# Side-chain changes in a minibinder against a putative pre-16S rRNA nuclease

The binder covered a surface made up of several helices, a short strand and neighboring loops on a putative pre-16S rRNA nuclease from Alphaproteobacteria. It was 88 residues long and faced the target mainly with its second and third helices. All structures and binding outcomes were computed, and none was tested experimentally.

Target sequence: MIYKEINQALNNETFTNRLIGLDLGTKTIGVSMSDSSRIIASTFETIKRKKTKLDIERILEICHEFKISGIVLGYPINMNFTEGPRSQSTMSFAKLLELRTCIPIILWDERLSTSAAEKVLISADLSRKKRKDVIDKLAATYILQGILDRISNIKK

Starting binder: GAEAVKRGLFRALRYASPAERRLFSNFVNNMYRLGLAFIAESDDPDDTEEEKDALARALLLLALAEIRKYFRRSNPRVVRELDRLARQ

Predicted structure:
Amino acid sequence: MIYKEINQALNNETFTNRLIGLDLGTKTIGVSMSDSSRIIASTFETIKRKKTKLDIERILEICHEFKISGIVLGYPINMNFTEGPRSQSTMSFAKLLELRTCIPIILWDERLSTSAAEKVLISADLSRKKRKDVIDKLAATYILQGILDRISNIKK
Amino acid sequence: GAEAVKRGLFRALRYASPAERRLFSNFVNNMYRLGLAFIAESDDPDDTEEEKDALARALLLLALAEIRKYFRRSNPRVVRELDRLARQ
Repeated sequence: MIYKEINQALNNETFTNRLIGLDLGTKTIGVSMSDSSRIIASTFETIKRKKTKLDIERILEICHEFKISGIVLGYPINMNFTEGPRSQSTMSFAKLLELRTCIPIILWDERLSTSAAEKVLISADLSRKKRKDVIDKLAATYILQGILDRISNIKK
Repeated sequence: GAEAVKRGLFRALRYASPAERRLFSNFVNNMYRLGLAFIAESDDPDDTEEEKDALARALLLLALAEIRKYFRRSNPRVVRELDRLARQ
């Protein structure tokens, strides 16, 4: 099941535990993972992309090993709220993933997810290259942390 | 340096519940280890011990920001300690 709205995913009885976050790139897929109480996200793995089938198999191996209850997929909407080739490619990946698992898949808007991190890294005097490397490595983590924060706020 | 930020984060977490302290201590350690992995994977031959320390410190400051966000409304003592640490 693919959800575009987190409130709908929260009604799914299987959406109860650890989540993973995915940042789809052309050469890599960034993977992050939450704690079992869905409070904090951490970097887990960088998958070097091969064929989509093999990429999905690796994702599902991780999901099985860690009893993942939800897959959060970064959804790159343009800043003007339109969908482009990357968002269409992401949806195609989500549909292929849905054919192979019953785990809820949540599409999450990744706009502005890294701006606060950039400010911190500038204050730490990292070079432009190092800041980019860190942000790229953490992209999946910030995607996942965004939805974790939203879940926390809804439950208030 | 990085070790000082790490120690400061652990001091601030002493005012959190035991469960929160364990969760965020694991998170702090994971961010520190990620910084070490960046250094180990670097192809840049000019990376000095000072640059390695700066990278690890930067990742711990990112951890500080996330921990502060979590405690902002629930534990003002932790927030106060984190704000003191951030001014170093």

Each variant was made from, and compared with, the best design so far, called the reference. Changes were all in the binder and were carried forward only where stated.

## 1. Serine 42 to tyrosine

Changing serine 42 to tyrosine left predicted binding about the same. In helix 2, Ser42 had grazed target Lys130, whereas the tyrosine rested against Lys130 and Asp133. The added contact brought no evident benefit.

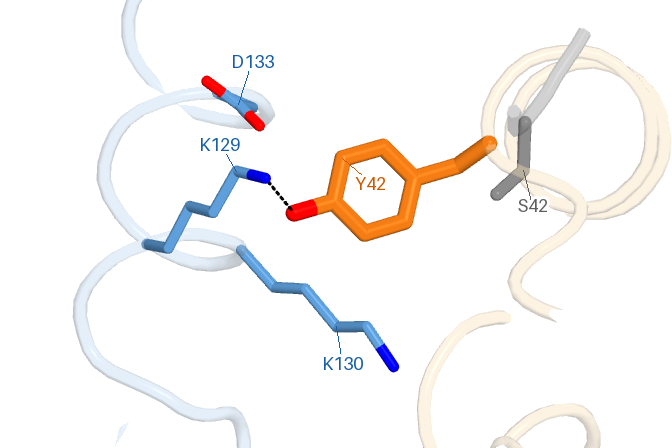
Serine 42 (gray) to tyrosine (orange), with target Lys129, Lys130 and Asp133 in blue. Throughout, dashed lines are the polar contacts of just the one model drawn; the text counts only contacts that most of the models share.

## 2. Leucine 62 to histidine

For leucine 62 to histidine, the prediction was severely impaired binding. Leu62, in helix 3, had nestled against target Ala117, Val120 and Leu121, and the variant could not be placed reliably. A polar ring probably suited this aliphatic patch poorly.

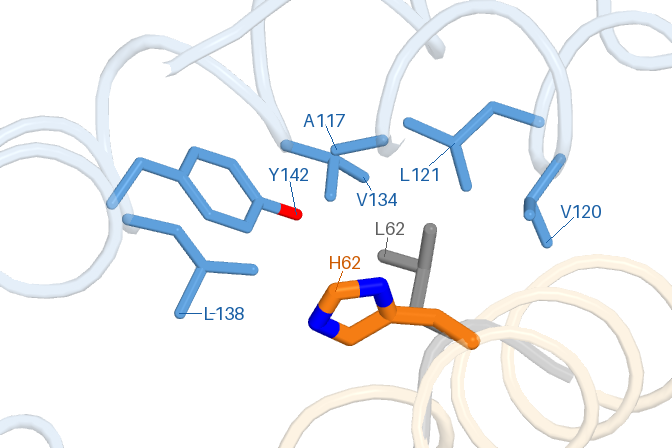
Leucine 62 to histidine, with target Ala117, Val120, Leu121 and nearby residues.

## 3. Glutamate 66 to leucine

With glutamate 66 changed to leucine, modelled association was disfavored relative to the reference. Glu66, in helix 3, had lain near the similarly charged target Asp149, while leucine met Ile40 and Gln145. Trading possible repulsion for packing would ordinarily help, so the contacts did not explain the loss.

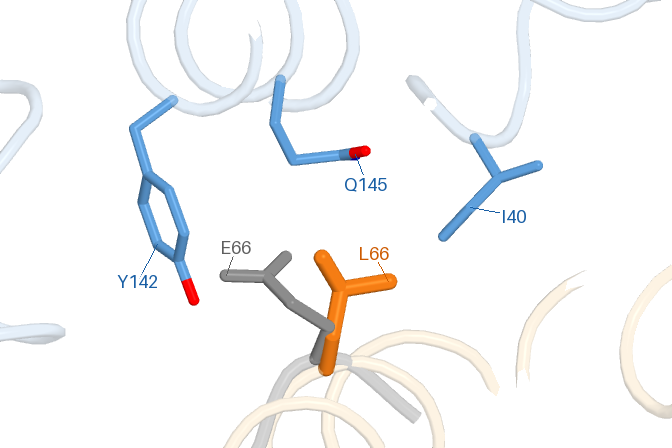
Glutamate 66 to leucine, with target Ile40, Tyr142 and Gln145.

## 4. Aspartate 44 to glutamine

Between the reference and the aspartate 44 to glutamine variant, neither was clearly the better predicted binder. This loop position merely exchanged a marginal contact with target Lys130 for one with Lys129.

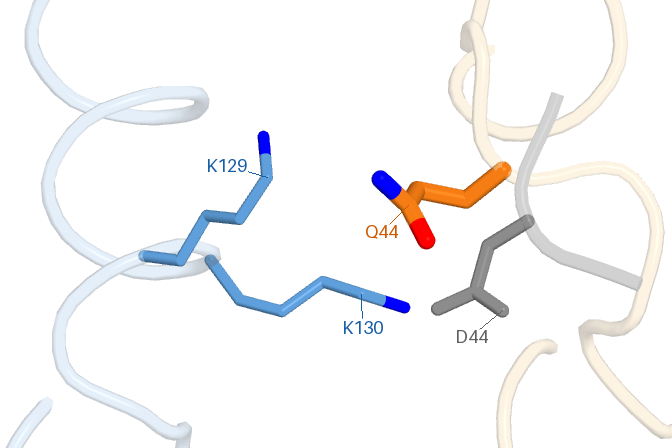
Aspartate 44 to glutamine, with target Lys129 and Lys130.

## 5. Phenylalanine 27 to leucine

Changing phenylalanine 27 to leucine gave a binder predicted to be about equally good. Both side chains reached from helix 2 to target Ile40, suggesting that this hydrophobic contact did not require a ring.

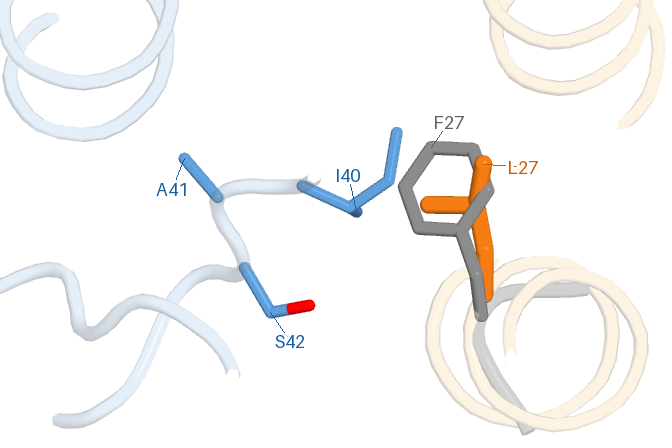
Phenylalanine 27 to leucine, with target Ile40, Ala41 and Ser42.

## 6. Phenylalanine 24 to leucine

The computed result for phenylalanine 24 to leucine was much poorer binding. Phe24, in helix 2, had also leaned on target Ile40, but here leucine left the binding arrangement uncertain. The ring's reach or broad face may have been needed at this position.

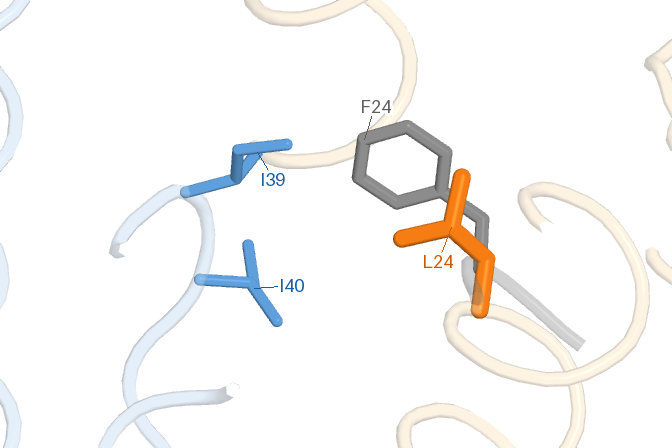
Phenylalanine 24 to leucine, with target Ile39 and Ile40.

## 7. Lysine 69 to arginine

For the binder carrying lysine 69 to arginine, predicted association was less favorable than for the reference. Either residue formed a salt bridge from helix 3 to target Asp149, so the contacts left the difference unexplained.

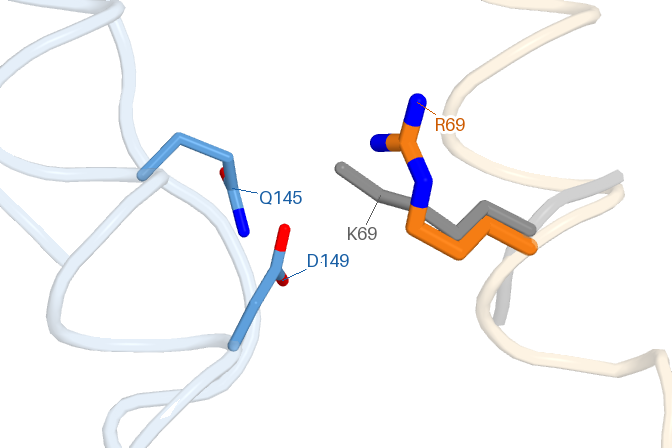
Lysine 69 to arginine, with target Gln145 and Asp149.

## 8. Leucine 62 to tyrosine

Of the reference and the leucine 62 to tyrosine variant, the reference was by far the better predicted binder. Leucine's fit against target Ala117, Val120 and Leu121 gave way to a complex with no dependable geometry. As with histidine, a rigid ring bearing a polar group seemed hard to accommodate.

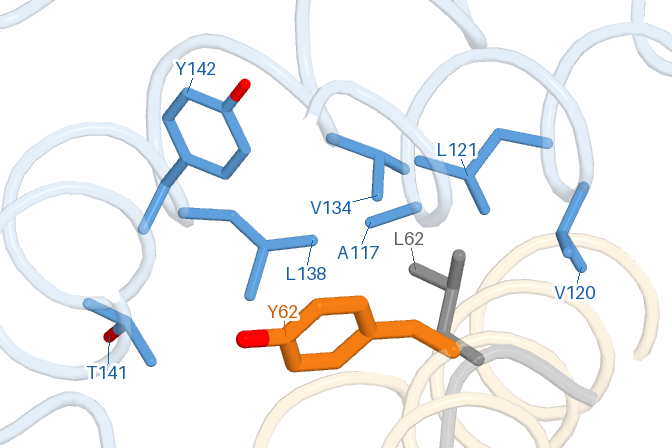
Leucine 62 to tyrosine, with target Ala117, Val120, Leu121 and nearby residues.

## 9. Leucine 23 to phenylalanine

Changing leucine 23 to phenylalanine made the binder much weaker in the prediction. Leu23, in helix 2, had fitted against target Asp35, Ile39 and Ile40, whereas the variant's placement was uncertain. The ring may have been too bulky for the space beside this target loop.

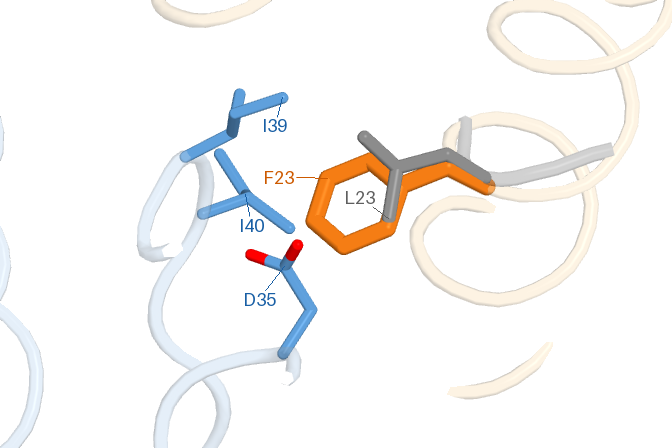
Leucine 23 to phenylalanine, with the variant overlaid on the earlier design's pose beside target Asp35, Ile39 and Ile40.

## 10. Glutamate 66 to aspartate

Modelling glutamate 66 to aspartate indicated impaired binding. The shorter acid touched target Ile40 and was no longer close to Asp149. Since aspartate and leucine both fell short, glutamate's length may have mattered, although the contacts offered no clear reason.

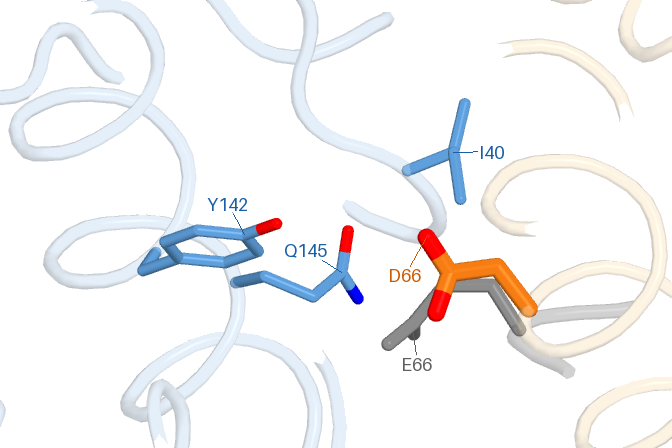
Glutamate 66 to aspartate, with target Ile40, Tyr142 and Gln145.

## 11. Leucine 59 to phenylalanine

With leucine 59 changed to phenylalanine, computed association was strongly favored over the reference. Leu59, in helix 3, had scarcely reached target Val134 and Leu138, while the ring settled against both, probably filling a hydrophobic gap. Binder Met31 also gained contact with target Leu138, and binder Leu34 with target Thr43. This variant became the reference.

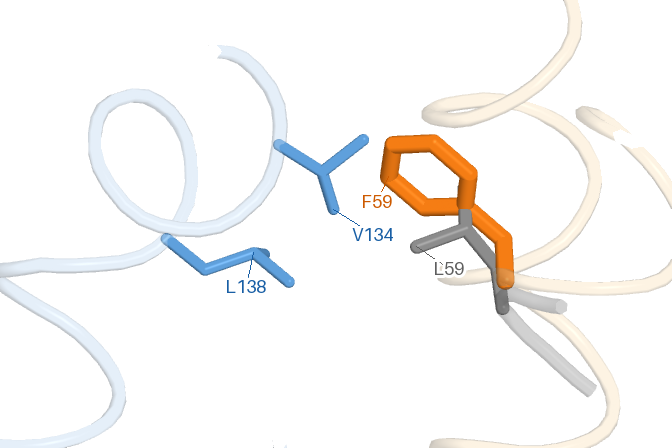
Leucine 59 to phenylalanine, with target Val134 and Leu138.

## 12. Alanine 58 to leucine

Compared with the alanine 58 to leucine variant, the reference was expected to bind far better. Ala58, in helix 3, had sat against target Leu126. Leucine met target Leu121 instead and the binder shifted, suggesting that the original arrangement had little room for a larger side chain.

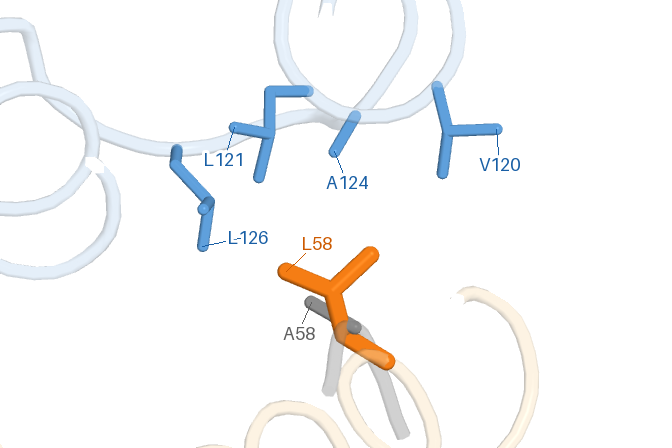
Alanine 58 to leucine, with target Val120, Leu121, Ala124 and Leu126.

## 13. Aspartate 47 to leucine

Changing aspartate 47 to leucine greatly weakened predicted binding. The loop residue Asp47 had formed a salt bridge with target Lys130, whereas leucine found no consistent partner. Binder Leu34 also lost its contact with target Lys137, so the charge pair may have steadied more than the loop.

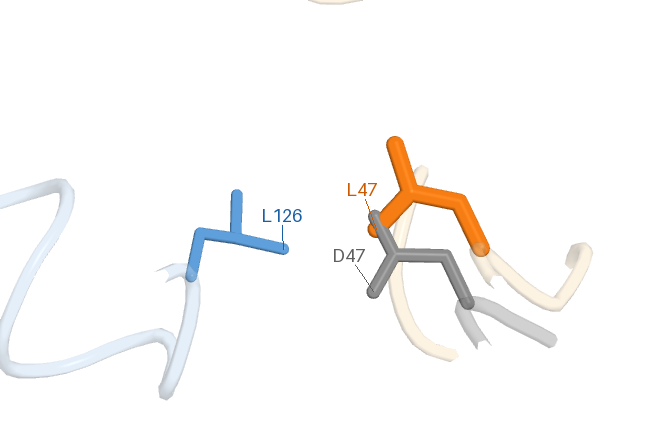
Aspartate 47 to leucine, with the old binder overlaid on the new pose beside target Leu126.

## 14. Asparagine 30 to glutamine

The prediction for asparagine 30 to glutamine was essentially unaltered binding. In helix 2, Asn30 had only brushed target Ser42, and the longer glutamine formed a hydrogen bond to it. That bond may have done little more than replace one to water.

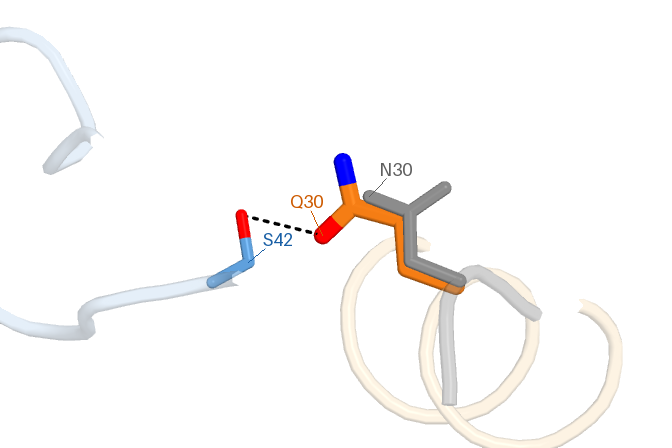
Asparagine 30 to glutamine, with target Ser42.

## 15. Phenylalanine 24 to isoleucine

For the binder carrying phenylalanine 24 to isoleucine, modelled association was strongly disfavored. Isoleucine lost the ring's hold on target Ile40 and made no lasting contact in its place. Binder Leu23 also parted from Ile40, and binder Leu34 from target Lys137. Together with the leucine variant, this suggested that a smaller aliphatic group could not replace the ring.

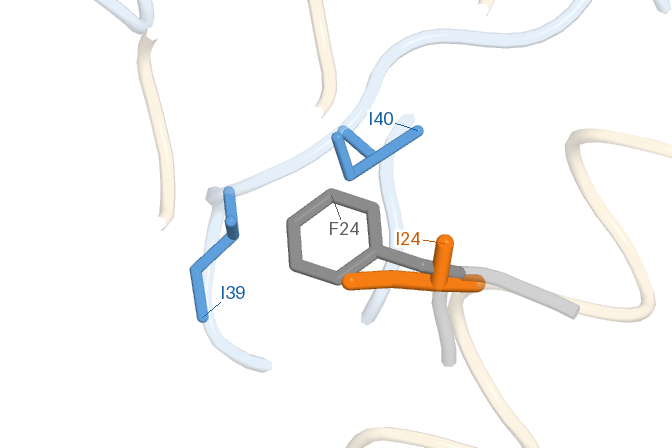
Phenylalanine 24 to isoleucine, with target Ile39 and Ile40.

## 16. Leucine 34 to valine

Of the reference and the leucine 34 to valine variant, the variant was the better predicted binder. This helix 2 position kept its contacts with target Thr43 and Lys137 but gave up Leu138. Binder Asn30 now lay against target Ser42 and hydrogen-bonded to the backbone of Thr43, perhaps because the smaller valine let the helix approach the strand. Val34 was carried forward with Phe59.

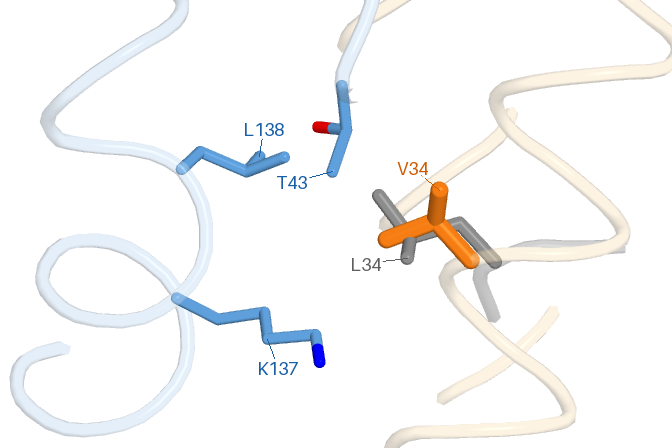
Leucine 34 to valine, with target Thr43, Lys137 and Leu138.

## 17. Alanine 54 to lysine

Changing alanine 54 to lysine produced a stronger predicted binder. Ala54, in helix 3, had made only glancing contact with target Leu126. Lysine extended along target Asp125 and Leu126, forming a salt bridge with Asp125 and a hydrogen bond to its backbone. Its length and charge probably both suited this loop, and the change was kept.

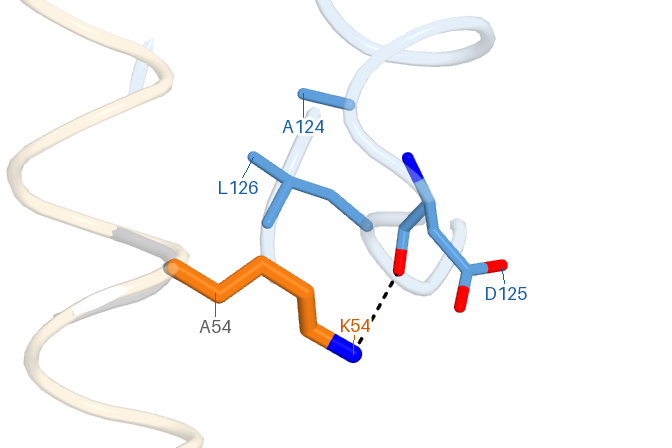
Alanine 54 to lysine, with target Ala124, Asp125 and Leu126.

## Final design and target preferences

The best design combined Val34, Lys54 and Phe59. It was predicted to bind far better than the start, and its interface was modelled with confidence.

Final binder: GAEAVKRGLFRALRYASPAERRLFSNFVNNMYRVGLAFIAESDDPDDTEEEKDKLARAFLLLALAEIRKYFRRSNPRVVRELDRLARQ

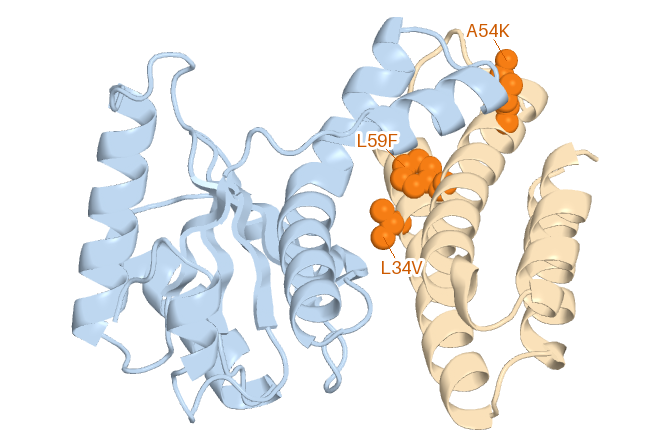
The final complex, with the target in pale blue, the binder in pale orange and side chains that differ from the start as orange spheres.

The predictions favored hydrophobic side chains closely matched to the available space. At the target's Ile39 and Ile40 loop, they preferred binder Leu23 and the aromatic Phe24, while position 27 accepted leucine or phenylalanine. Along the target helices, they favored binder Leu62 against Ala117, Val120 and Leu121, and the larger binder Phe59 against Val134 and Leu138. Smaller residues did better elsewhere, with Ala58 beside target Leu126 and Val34 beside target Thr43.

Around this core, the predictions favored complementary charges, pairing binder Asp47, Lys54 and Lys69 with target Lys130, Asp125 and Asp149, respectively. They also preferred binder Glu66 to leucine or aspartate despite its acidic neighbor, and were indifferent to the changes tried at positions 30, 42 and 44. They weighed against arginine at binder position 69, and most heavily against polar rings at 62, added bulk at 23 or 58, loss of the ring at 24 and a hydrophobic replacement for the acid at 47.